Substitutions in a minibinder against a PH domain-containing protein

The target, a PH domain-containing protein or one domain of it: MIVHRTTSSLAWWLSGLALIALAWWGKPLVQSDQFENHFYGLFYYSILAGMALFWALPSEQRCYDGIFERRTMLFGLIPLYKVSAPVQAFSEIRLEQDPNLFRKDTIWLMVCGVKDDSEQVERFAFANWSATRRNLAKADALAQTLSAATGLAIQTAEVEVQ

The starting design, a minibinder of 80 residues: HHHHHYERARRVLEKFKRLLAILRIALKFFVNQFLDDQRNLSPIDPEEFSELKAAFDEAIDAYFDAVAEAFDAFFDARFQ

Backbone model:
Amino acid sequence: MIVHRTTSSLAWWLSGLALIALAWWGKPLVQSDQFENHFYGLFYYSILAGMALFWALPSEQRCYDGIFERRTMLFGLIPLYKVSAPVQAFSEIRLEQDPNLFRKDTIWLMVCGVKDDSEQVERFAFANWSATRRNLAKADALAQTLSAATGLAIQTAEVEVQ
Amino acid sequence: HHHHHYERARRVLEKFKRLLAILRIALKFFVNQFLDDQRNLSPIDPEEFSELKAAFDEAIDAYFDAVAEAFDAFFDARFQ
Repeated sequence: MIVHRTTSSLAWWLSGLALIALAWWGKPLVQSDQFENHFYGLFYYSILAGMALFWALPSEQRCYDGIFERRTMLFGLIPLYKVSAPVQAFSEIRLEQDPNLFRKDTIWLMVCGVKDDSEQVERFAFANWSATRRNLAKADALAQTLSAATGLAIQTAEVEVQ
Repeated sequence: HHHHHYERARRVLEKFKRLLAILRIALKFFVNQFLDDQRNLSPIDPEEFSELKAAFDEAIDAYFDAVAEAFDAFFDARFQ
């Protein structure tokens, strides 16, 4: 069974600490007796609550028993939602590079296929990393492991490392 | 006395606006991670996905700008 978590354990814990720090910085707004500060606090903590919801639901991708499966995991422990597709729906493993909103581009390890003669493309995003030389090596190693397990050919796309 | 209360209230608003600026950046980071997590639910191509991310980024900026304007108007109405 091949498993990849979308957010590393370190990144997940650091994000949780950042949420706690943000919650701590907003504490004076809640502790004030003034209505204005409670109004500001309501807005501030509503956004933090939404962010905490996203944080609590990390994803993991699996390949086993002839399927690709994505799990949404409560705190990384309890699967709440699963989506799967058979390996036969795909024809190749491909590395893709997408822009990132915040920092360096993202390397995606994609499993792709063309549905019959249509131009429709089936896609399953198995893993992603920021675009560094070390992470490109990890992506290549995982692609080879997936190729060996599934029989899908690796199609190398151009990926720029900075 | 009135100037003292005004200046203290103004410092609180300014501190809150700095918290808003940090929150805006943190929200963009979390939304980007959420969109990455959701990518494999749809056969969206790289260009469409990039456009979707840009749309959320712009929407977040527009929302926070509107909220900051509303808070300024609320402050002015309270302390005029």

The binder lays two helices across a site with a hydrophobic middle, which includes target F43, Y44, I47 and M51. One end is polar, around target Q34, E36 and N37. At the other, target strands and loops mix the charges of R70, E96 and D98 with nonpolar L101, F102 and W108. All structures and outcomes here are computed predictions, with no binding measured. Each trial alters the working design, meaning the best binder so far, and is compared with it.

Trial 1 makes the substitution N40L in the first helix, where N40 hydrogen-bonds to target R70 and the backbone of A125. Predicted binding is about the same, so N40 stays. Leucine rests against target Q61, R70 and A125, and this packing may offset the lost hydrogen bonds.

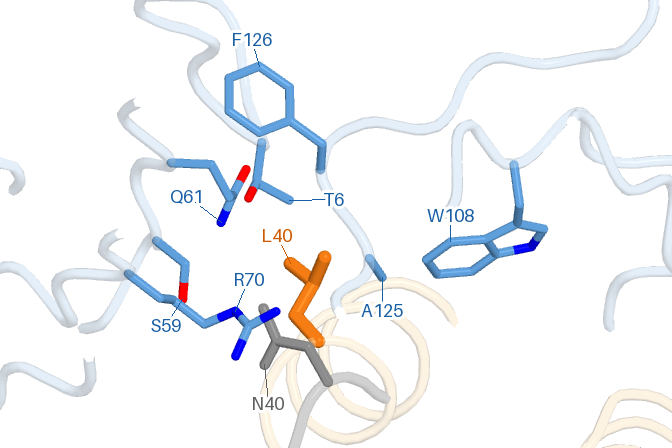
N40L near target Q61, R70 and A125, with the old side chain gray, the new one orange and target residues blue. These views use one predicted model apiece and draw its polar contacts as dashes; the text follows the consensus of the predictions, so the two can differ.

Trial 2 combines K28Q in the first helix with K53I in the second. K28 grazes target L101, and K53 packs against it. The predicted effect is negative, and both lysines remain. The variant cannot be placed reliably on the target, so contacts offer no explanation and neither substitution can be singled out.

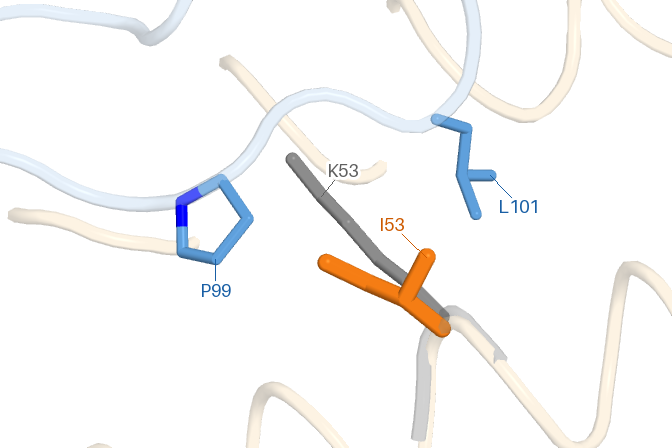
K53I, laid onto the earlier design's pose, beside target P99 and L101.

Trial 3 places P43E in the binder's connecting loop, where proline brushes target V121 and R123. The predicted effect is neutral, and P43 is kept. Glutamate only skims target residues 120 to 123, probably too loosely for its charge to matter.

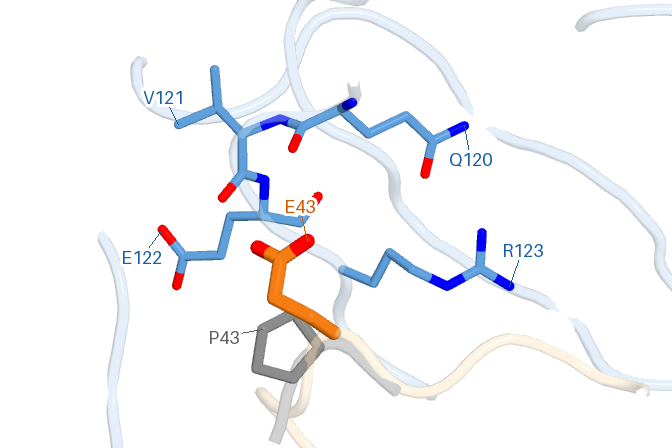
P43E with target Q120, V121, E122 and R123.

Trial 4 changes the next loop residue with I44W. The isoleucine has only marginal contact with target R123. Predicted binding holds level, leaving the working design as it is. Tryptophan is just as peripheral, which suggests that its bulk finds no pocket to fill.

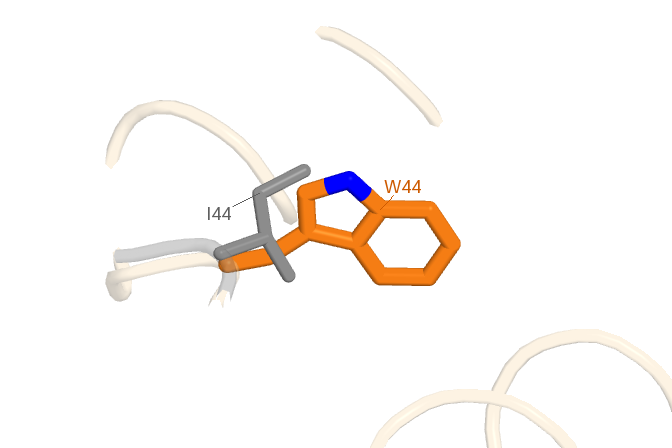
I44W, with no target residue close enough to be drawn.

Trial 5 introduces P46S at the start of the second helix, where proline scarcely reaches target E96, D98 and R123. The variant is predicted to bind more tightly and becomes the working design. Serine hydrogen-bonds to target E96 and D98. Proline has no donor to offer these carboxylates, so the new bonds plausibly explain the gain, despite some lost packing at distant binder F71 and F74.

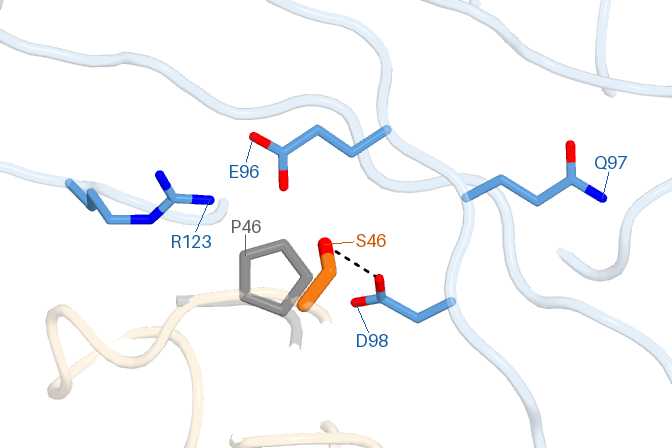
P46S with target E96, Q97, D98 and R123.

Trial 6 pairs Q33E in the first helix with K53R. Q33 lies against target F54, and K53 against target L101. Little changes in predicted binding, and neither is adopted. E33 adds a salt bridge to target R103, while R53 forms one with target D98 and bonds to the backbone of P99. However, binder S46 loses its bond to target D98, so the new interactions may partly replace an existing one.

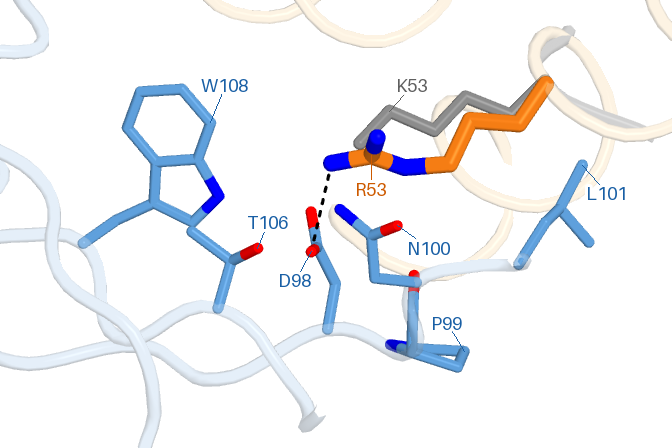
K53R among target D98, P99, N100 and L101.

Trial 7 tries K28R with K53M. K28 lightly touches target L101 and F102, and K53 still leans on L101. A large predicted loss follows, and the pair is dropped. No dependable bound arrangement emerges to explain it. Preserving the charge at binder position 28 is evidently not enough in this combination.

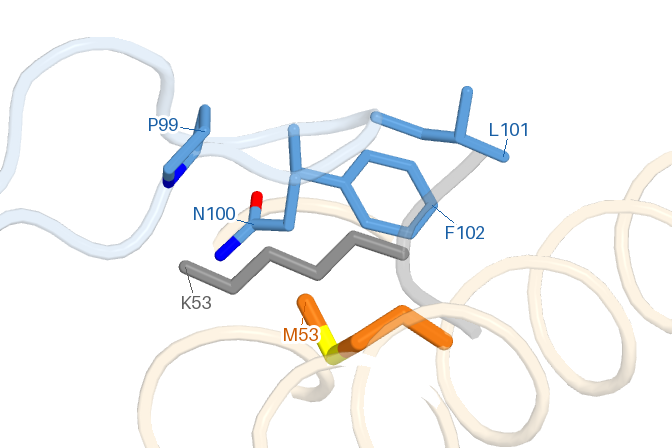
K53M near target P99, N100, L101 and F102.

Trial 8 makes N32H in the first helix, where asparagine hydrogen-bonds to target N100 and packs against L101. The prediction is essentially unchanged, so N32 stays. Histidine holds no lasting contact, while other contacts come and go across the interface. The asparagine's interactions may be dispensable, or those shifts may compensate.

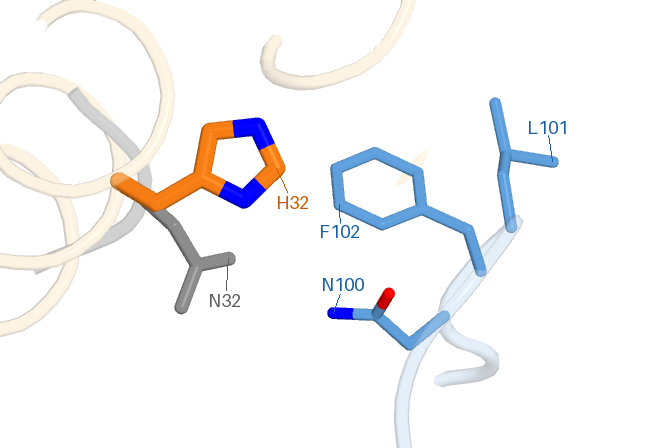
N32H with target N100, L101 and F102.

Trial 9 tests A26L in the first helix, where alanine just reaches target L22 and M51. This variant is predicted to bind far more weakly and is set aside. Leucine engages those residues no better, and neighboring binder L27 loses contact with target I47. The larger side chain may disturb how the helix seats, even though its chemistry matches the surface.

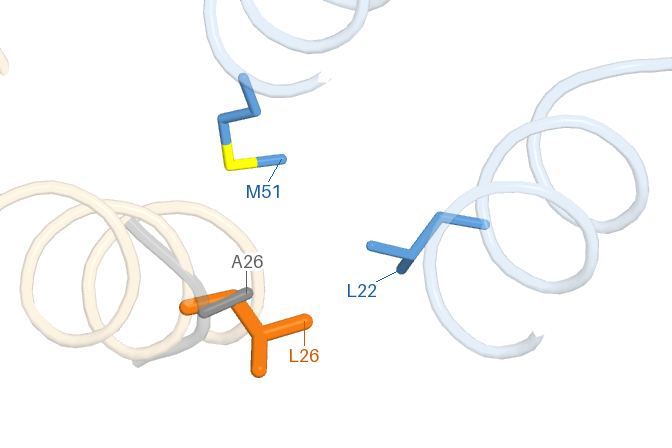
A26L beside target L22 and M51.

Trial 10 makes L23K about a turn away, where leucine nestles against target Y44, I47 and L48. The predicted effect is strongly negative, and L23 is retained. The variant has no reliable modelled placement. A likely cause is the cost of stripping water from a charged group on a hydrophobic patch.

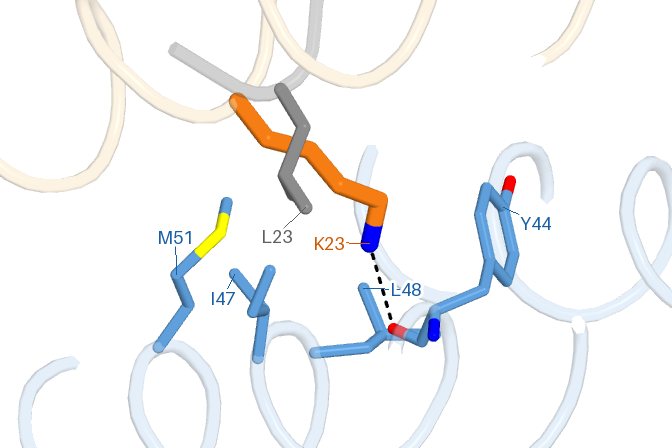
L23K with target Y44, I47, L48 and M51.

Trial 11 puts V12N early in the first helix, where valine contacts target Y40. The result is a predicted gain, and N12 joins S46 in the working design. Asparagine hydrogen-bonds to target Q34 and E36 and packs against N37, while binder R8 now also meets target Q34. An amide, able to donate and accept hydrogen bonds, appears to suit this polar edge.

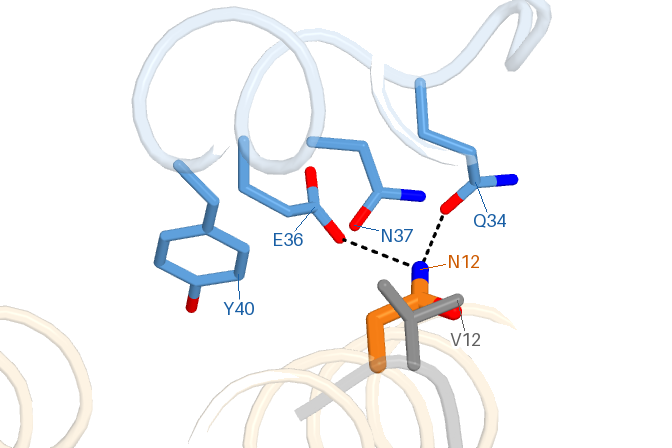
V12N with target Q34, E36, N37 and Y40.

Trial 12 combines N12L and A26V, replacing that hydrogen-bonding asparagine and the alanine at the fringe of target L22 and M51. Predicted binding is much weaker, so neither is carried forward. L12 keeps the packing against target N37 but cannot make the hydrogen bonds, and V26 now presses on target L22 and M51. Lost polar bonds and crowding at position 26 would each fit earlier trials, but their shares cannot be separated.

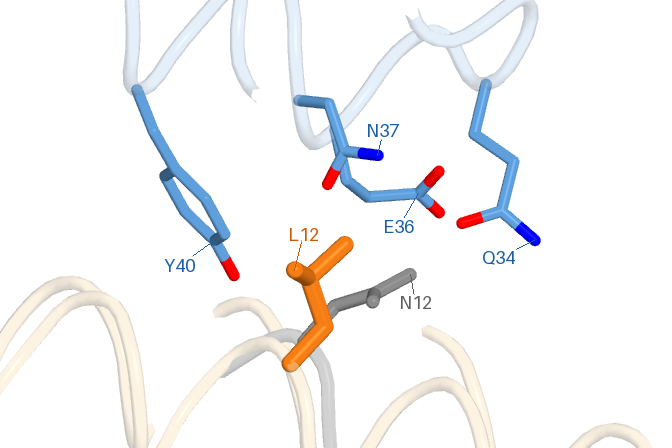
N12L with target Q34, E36, N37 and Y40.

Trial 13 removes a charge from the first helix with D36N, at a residue resting on target W108. There is no appreciable predicted change, and D36 remains. Asparagine makes the same contact, suggesting that it does not depend on charge.

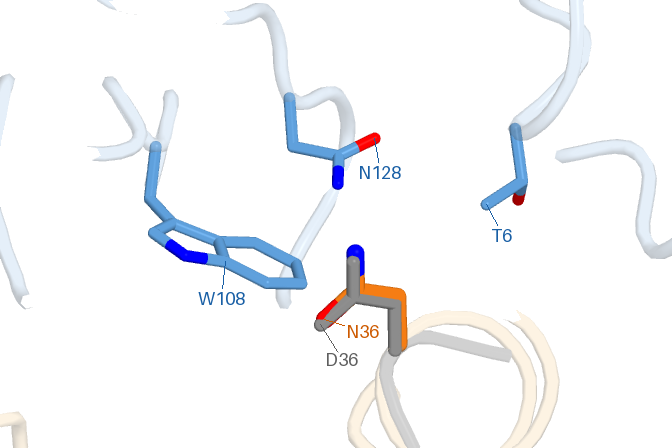
D36N near target T6, W108 and N128.

Trial 14 makes R39K late in the first helix. Arginine forms salt bridges with target E96 and D98 and lies against W108, M110 and A125, close to the like charge of target R123. The variant is predicted to bind more weakly, so R39 stays. Lysine keeps target D98, W108 and M110 but loses E96 and A125. Arginine's broad, flat end probably spans this patch better, outweighing any nearby repulsion.

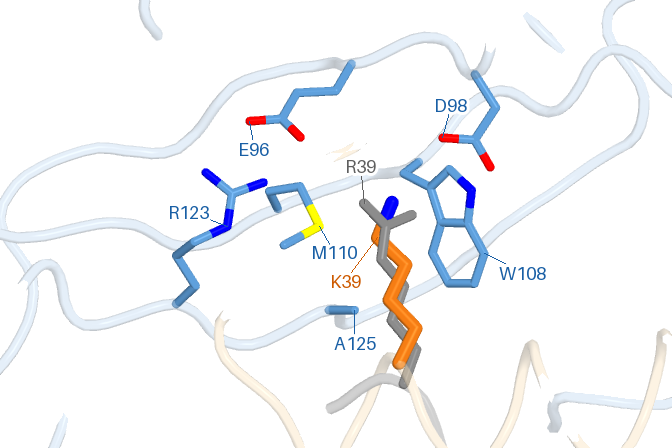
R39K among target E96, D98, W108, M110, R123 and A125.

Trial 15 introduces K28Y, at a lysine that now packs against target L101 and F102. The predicted loss is large, and K28 is kept. Tyrosine finds no stable contact, and binder L27 parts from target I47. Lysine's slender chain may fit where a rigid ring cannot. Position 28 could therefore have contributed to the losses in trials 2 and 7, although K53 changed there too.

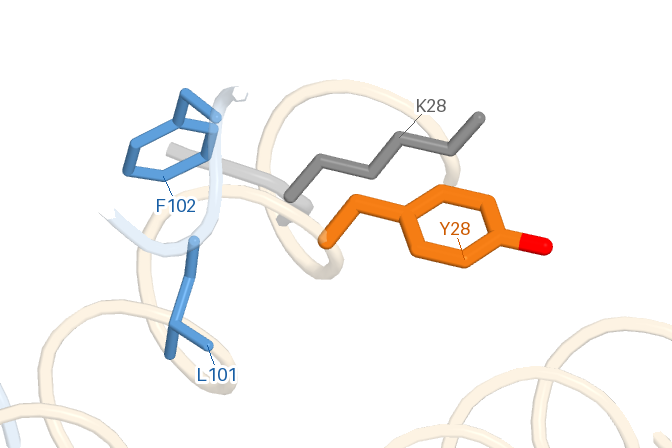
K28Y beside target L101 and F102.

Trial 16 joins L13H in the first helix with F79H in the binder's tail. L13 sits against target Y40, while F79 has no persistent partner. The predicted effect is positive, and both enter the working design. H13 keeps the packing and adds a hydrogen bond to target Y40, and H79 bonds to target E36. Binder N12 meanwhile shifts a hydrogen bond from target E36 to N37. A richer polar network is the likely reason, though neither histidine can be credited alone.

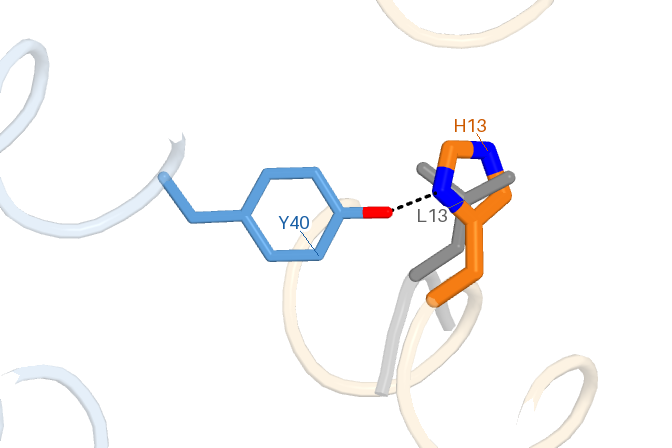
L13H beside target Y40.

Trial 17 makes L20F in the first helix, where leucine contacts target F43. Predicted binding is much as before, and L20 stays. Phenylalanine extends to target Y44 and I47, but binder N12 loses its hydrogen bonds to target Q34 and N37. The two changes may cancel.

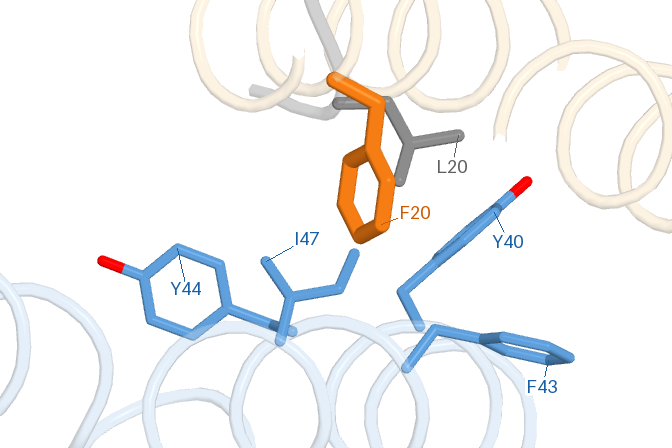
L20F with target Y40, F43, Y44 and I47.

The best design overall carries V12N, L13H, P46S and F79H, and is predicted to bind far more tightly than the starting design.

Its sequence: HHHHHYERARRNHEKFKRLLAILRIALKFFVNQFLDDQRNLSPIDSEEFSELKAAFDEAIDAYFDAVAEAFDAFFDARHQ

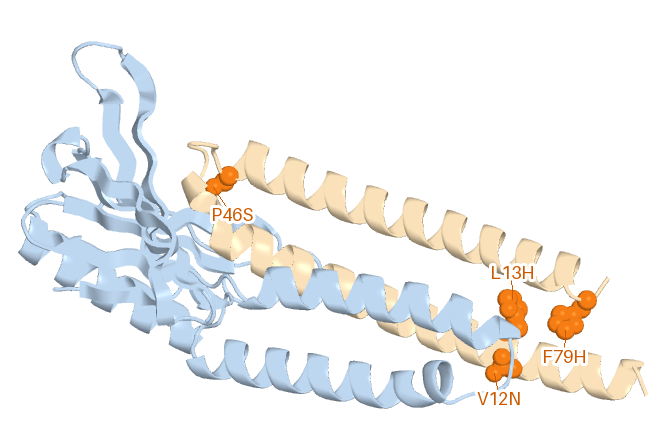
The whole final complex, with the target pale blue, the binder pale orange and the side chains changed by V12N, L13H, P46S and F79H as orange spheres.

For this target, the predictions favor a hydrophobic binder face with hydrogen-bonding side chains at its ends. Binder F16, L20, L23, L27 and F30, with Y63, V67, F71 and F74, cover the target's helices. Position 23 is best kept nonpolar, 26 as small as alanine, 28 as lysine and 39 as arginine. At the ends, the predictions favor serine at 46 facing target E96, asparagine at 12 facing target Q34 and N37, and the histidine pair at 13 and 79 facing target Y40 and E36.

The changes to avoid, by the same predictions, are a charge at binder position 23, extra bulk at 26, an aromatic ring at 28, shortening R39 to lysine, and replacing K28 and K53 together. The substitutions tried at loop positions 43 and 44 offer little, and an added contact is worth weighing against whatever it displaces elsewhere.